The target is a Nudix hydrolase domain-containing protein from Actinomycetes.

Target sequence: MRDGDGWTQCTLGHRHWGLFGAAGLLAVTVGRPYVLMQHRAPWSHGGDTWGVPGGARGSTETARVAAERETVEETALDVSRLTQVGEHVADHGTWSYTTIVATVPERLPVVPDRESVALLWVPADEVTSLPLLPAFAAAWPALQALLP

Starting minibinder sequence: SREEILEEMRRRFPDKEVTMTELGGILFLIITYRDGDEERRRIVSLEPANLSEEEILERYTKFAREFRESVRR

Folding the sequences together gives this model.
């Protein structure tokens, strides 16, 4: 368990995972845009919905570092191939979620961890056809605007 | 008003291009600035329904100042 693992309550009264906030990675291919999507297992928090790999930030981690660490753990994506093009912050007052938007040269190989049903490179214009995690769905207009 | 928030953000950060839009009950602030030879873009969003305009401005100012504090400046 990392020092950021834990529940906190934001100023709106909602509970969030991550004592120092959370971060995730939206990887997008250059050229024709495919984005890496994760189908969470039904038994996990947010189960049976789609989102991006991510998790709680540690106390000394930047959002970029946390997003990459969680992405490697959950997908084995080669994060050395990333070029960051933007970021989105969902501000909940005392808690925030940062999504790093980064390009990769192609649909790189990925391997799901135990808590994922599937990993899929999805055409960017088809993302909204998936049953999305509500917080990700709310962020998607901003994330889509950040894609090259 | 949203227009007053945007005007004040532009006044506080004249070196940045700032735009604002609202969609689905979420208020998005888009900040674009130069960092050396490169143009950088950040988007911050919040749910404004239970916030005063003063609190919205305070949160957006905090985020915009973080970008001003870039080590390249």

All structures here are predicted, and every judgment of binding is computed from them rather than measured.

The first variant applies Ile43Val/Arg59Leu/Phe67Arg to the starting binder, which serves as the template, and is strongly disfavored by the calculation. In the template, Ile43 on strand 3 packs against target His88, Ala142 and Leu146, while Arg59 on helix 2 forms a salt bridge with target Asp91. The replacements shorten the former and neutralize the latter, but the variant cannot be placed reliably, and no single change can be blamed.

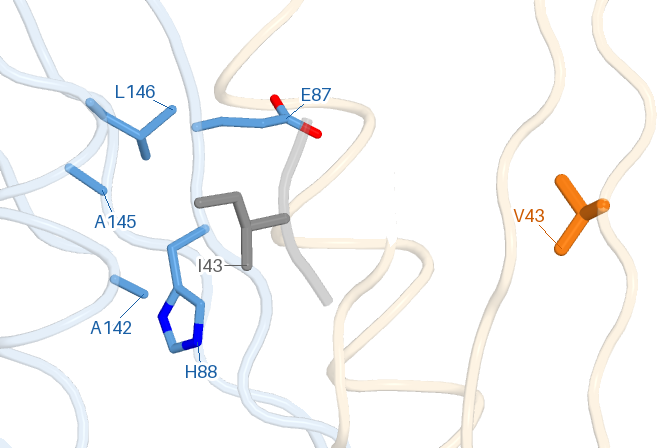
Ile43Val is overlaid on the template's pose, with the old side chain gray, the new one orange, and target residues including His88, Ala142 and Leu146 blue. Dashes in these pictures mark polar contacts in a single prediction; the text goes by what most predictions agree on, which may be fewer bonds.

Arg41Asp/Val44Leu/Phe63Val is predicted to bind far worse. No credible complex emerges. Template Arg41 lies against target Leu146, and Val44 and Phe63 both meet target Val89, so reversing a charge while reshaping this hydrophobic cluster may spoil the fit.

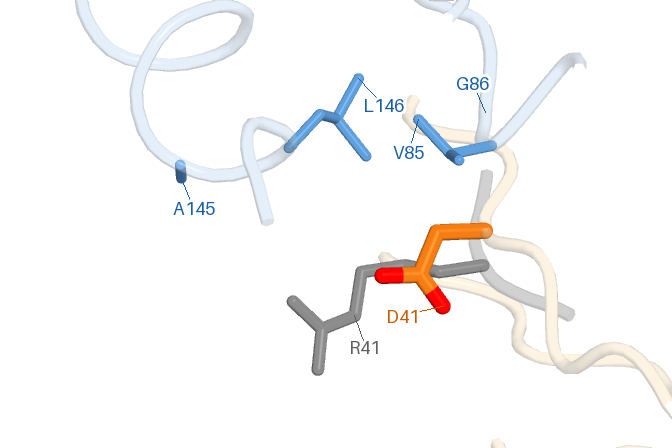
Arg41Asp is shown with target Val85, Gly86, Ala145 and Leu146.

With Leu46Gln, the modelled interface deteriorates sharply. Leu46, on binder strand 3, only grazes target Asp91, so its contacts do not explain why a polar replacement leaves the binder without a dependable pose.

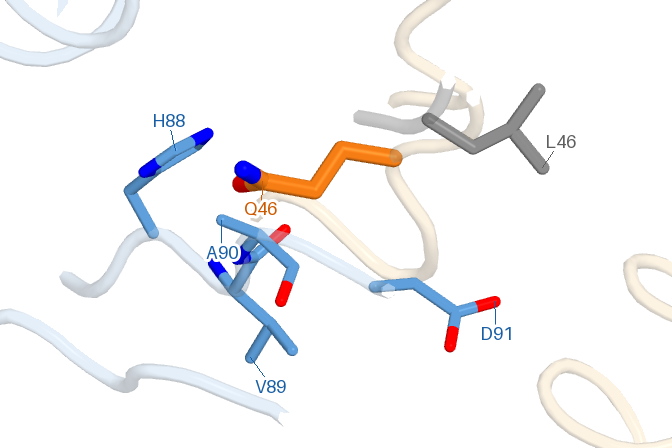
Leu46Gln is overlaid on the template's pose beside target residues His88 to Asp91.

The calculation strongly disfavors Ser45Asp. Template Ser45 hydrogen-bonds to target His88 and pairs its backbone with target Val89 and Asp91. The variant has no reliable placement, perhaps because aspartate brings a negative charge close to Asp91.

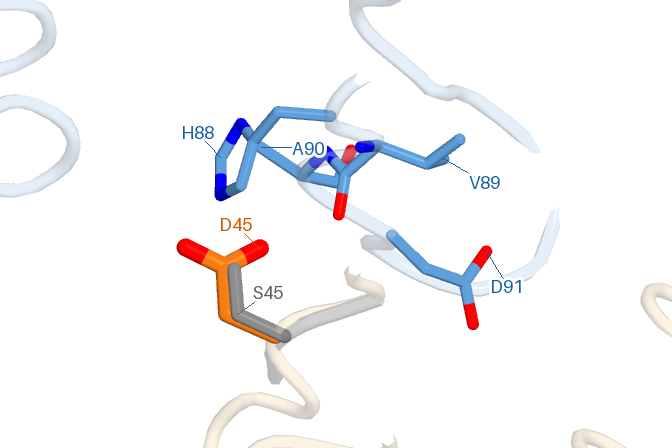
Ser45Asp appears with target His88, Val89, Ala90 and Asp91.

Ile26Val/Ile43Val/Leu46Glu is predicted to bind much worse, and its position on the target is uncertain. It trims binder Ile26, which brushes target Ala138, shortens the well-packed Ile43, and puts an acid where the template approaches target Asp91. Lost packing and charge repulsion could both contribute.

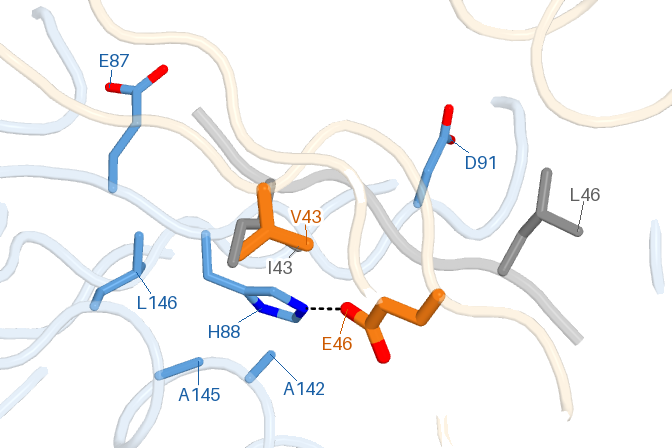
Ile43Val and Leu46Glu are shown with target residues including His88, Asp91, Ala142 and Leu146.

Ser45Val is disfavored by the calculation. Valine keeps the backbone pairing but can only pack against target His88, having no hydroxyl for a hydrogen bond. The binder shifts, gaining contacts with target Val85, Leu12 and Ala138, while its Leu23, Phe28 and Arg41 leave target Pro141, Ala142 and Leu146. Together with the aspartate result, this suggests that position 45 suits a small, neutral, polar side chain.

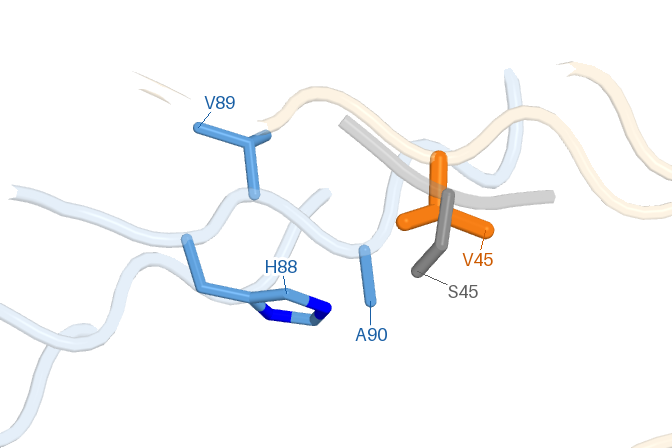
Ser45Val is drawn beside target His88, Val89 and Ala90.

The modelled interface deteriorates with Arg59Glu. The salt bridge to target Asp91 disappears, and glutamate finds no lasting partner. The binder again shifts, bringing its Arg40 onto target Gln84 and Val85 while giving up packing around target Pro141, Ala142 and Leu146. A positive charge facing Asp91 probably helps hold helix 2 in place.

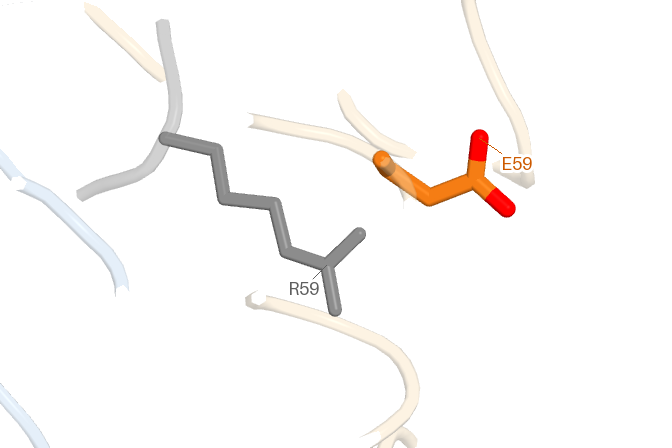
Arg59Glu is shown with the template laid onto the new pose and no target residue near enough to draw.

Glu3Phe/Arg41Lys/Glu66Arg leaves predicted binding about the same, and the template is retained. Binder helix positions 3 and 66 make no steady target contact before or after. Position 41 exchanges packing against target Leu146 for a backbone hydrogen bond to target Glu87. In a shifted pose, gains at target Gln84 may be offset by losses at Pro141 and Ala142, and by binder Arg40 approaching the similarly charged target Arg64.

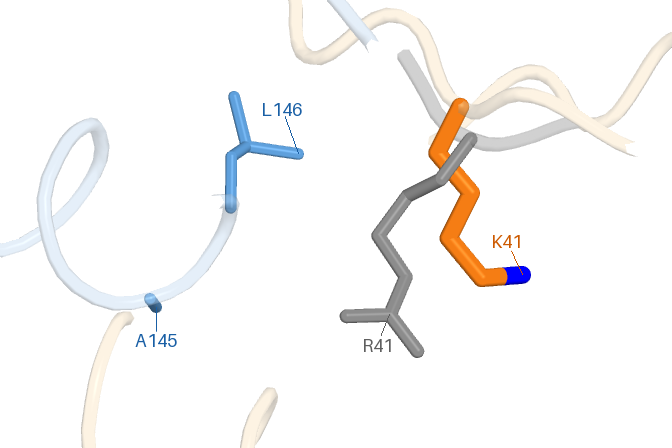
Arg41Lys, from the combined variant, appears with target Ala145 and Leu146.

Arg41Lys alone is favored by the calculation and becomes the template. Where arginine rests against target Leu146, lysine only skims that residue and target Val85, Gly86 and Glu87. Binder Arg40 gains a hydrogen bond to the backbone of target Gln84, while binder Phe63 loses contact with target Asp91. The benefit may be indirect, with a slimmer side chain of the same charge letting the strand settle.

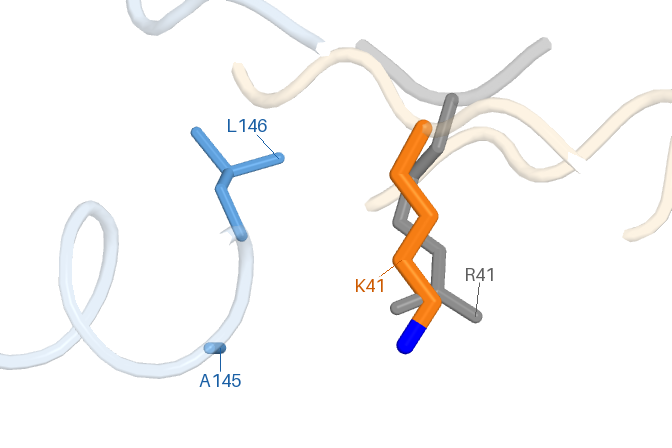
The single replacement Arg41Lys is shown with target Ala145 and Leu146.

Added to this template, Arg42Lys/Lys62Arg/Phe63Asn is predicted to bind better and is carried forward. Lys42 preserves the salt bridge and packing with target Glu87 and also reaches target Val89. On helix 2, position 62, previously unengaged, now forms a salt bridge with target Asp91 and a hydrogen bond to the backbone of target Gly93. Asn63 trades the phenylalanine's packing against Val89 for a hydrogen bond to Asp91.

Elsewhere, binder Glu47 extends the backbone pairing at Asp91 and meets target His92, and binder Pro48 settles against target Leu12, although packing with target Pro141 and Ala138 is lost. Surrounding the aspartate with positive charge and hydrogen-bond donors plausibly helps, but the three replacements cannot be credited separately.

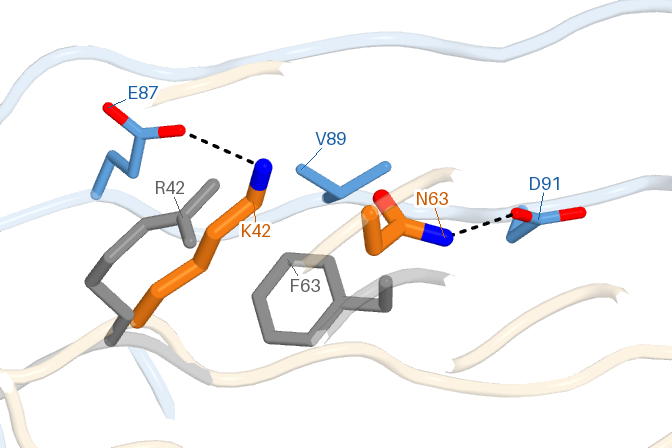
Arg42Lys and Phe63Asn are drawn with target Glu87, Val89 and Asp91.

With Phe28Tyr, the modelled interface is essentially unchanged, so the template keeps phenylalanine. Either ring, projecting from binder strand 2, makes only glancing contact with target Ala142, and the added hydroxyl finds no target partner.

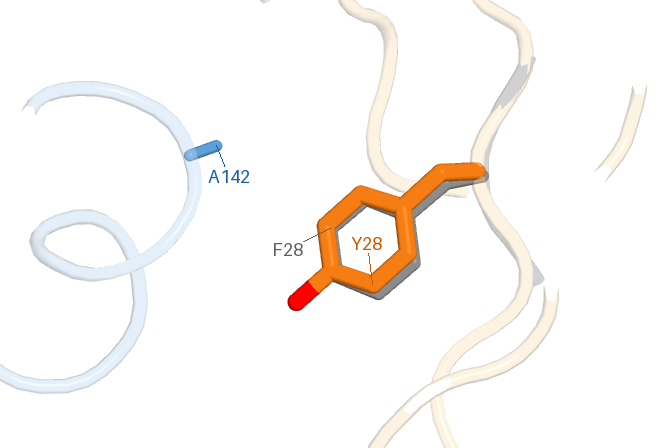
Phe28Tyr appears beside target Ala142.

Lys41Asn/Lys42Phe/Pro48Met is heavily disfavored by the calculation. Asn41 retains the backbone hydrogen bond to target Glu87. Phe42 still lies against target Glu87 and Val89 but cannot form the salt bridge, and Met48, in the loop after strand 3, loses proline's contact with target Leu12. Binder Val44 and Glu47 also lose their hold, which new contacts with target Pro141 and Thr11 apparently fail to offset.

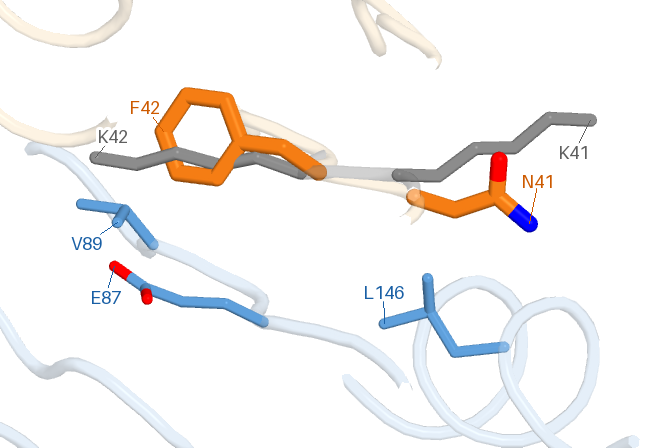
Lys41Asn and Lys42Phe are shown with target Glu87, Val89 and Leu146.

For Arg40Thr/Leu46Ala/Glu47Leu, predicted binding is far worse, with no trustworthy docking arrangement. Template Arg40 is by now marginal to the interface, whereas Leu46 packs against target Asp91 and Glu47 against target His92. Changing these neighbors may loosen the end of the paired strand, although their individual effects are unresolved.

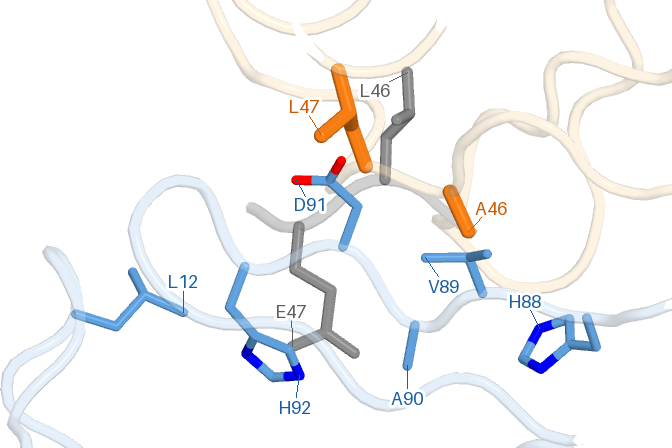
Leu46Ala and Glu47Leu are overlaid on the template's pose near target Leu12 and residues His88 to His92.

Ile43Asn/Phe67Arg/Ser70Thr makes the modelled interface deteriorate markedly. Asn43 keeps the backbone pairing and the contacts with target His88 and Leu146, but exchanges packing against target Ala142 for a hydrogen bond to its backbone. Burying an amide in this largely nonpolar site probably costs more than that bond returns. Other changes may matter too: binder positions 67 and 70 lose faint contacts, binder Lys42 loses its salt bridge, and binder Arg40 approaches target Arg64.

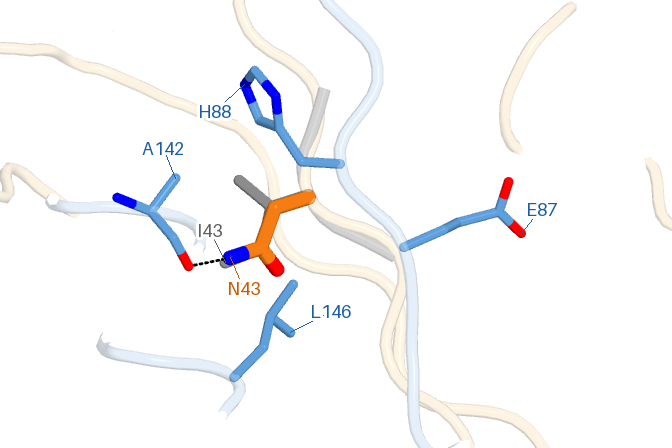
Ile43Asn is drawn with target Glu87, His88, Ala142 and Leu146.

The calculation strongly disfavors Lys42Asn/Ile43His/Arg59Gln and yields no convincing complex. These replacements remove positive charges that pair with target Glu87 and Asp91 and substitute a polar ring for the packed isoleucine. Any of them could contribute.

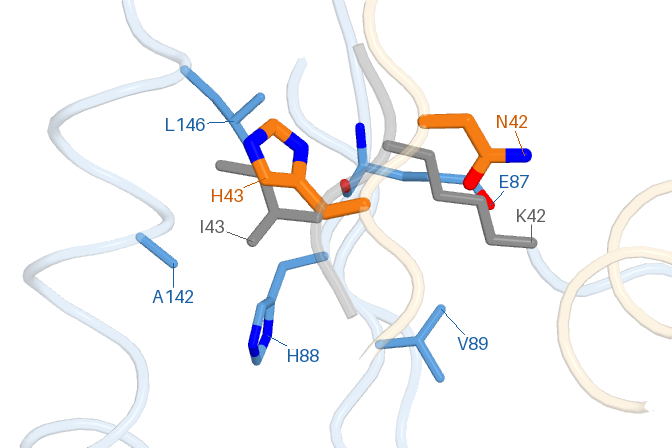
Lys42Asn and Ile43His are overlaid on the template's pose with target Glu87, His88, Val89, Ala142 and Leu146.

Val44Lys is predicted to bind far worse, and the binder's placement becomes unreliable. Template Val44 sits against target Val89 in the middle of the paired strand. A long, charged lysine is probably a poor substitute for a compact, hydrophobic residue that favors strand geometry.

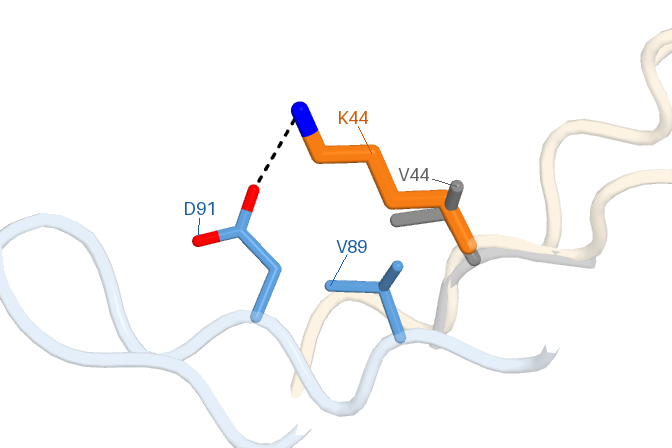
Val44Lys appears beside target Val89 and Asp91.

The best design overall carries Arg41Lys/Arg42Lys/Lys62Arg/Phe63Asn. Its interface is modelled with confidence, and it is predicted to bind far better than the starting binder.

Final sequence: SREEILEEMRRRFPDKEVTMTELGGILFLIITYRDGDEERKKIVSLEPANLSEEEILERYTRNAREFRESVRR

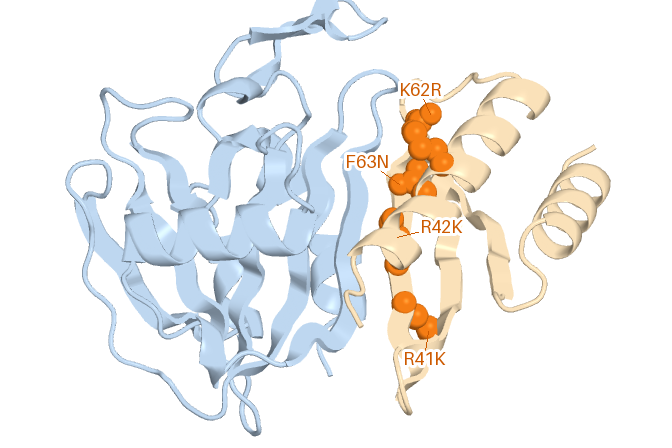
The whole final complex shows the target in pale blue, the binder in pale orange, and side chains that differ from the start as orange spheres.

The predictions favor a binder whose residues 41 to 47 pair, backbone to backbone, with the target strand from Glu87 to Asp91. Along that binder strand, they prefer lysine to arginine at 41, and favor a positive side chain at 42 for target Glu87, isoleucine at 43 against target His88, Ala142 and Leu146, valine at 44 against target Val89, and serine at 45 for His88. Binder Leu46, Glu47 and Pro48 continue the packing onto target Asp91, His92 and Leu12. The evidence for positions 42, 43, 47 and 48 comes only from combined replacements.

On helix 2, the favored arrangement surrounds target Asp91 with binder Arg59, Arg62 and Asn63, while binder Glu66 pairs with target Arg57. The predictions argue against an acid at 45 or 59, valine at 45, lysine at 44 and glutamine at 46, and, less directly, against a smaller or polar residue at 43 or loss of the positive charge at 42.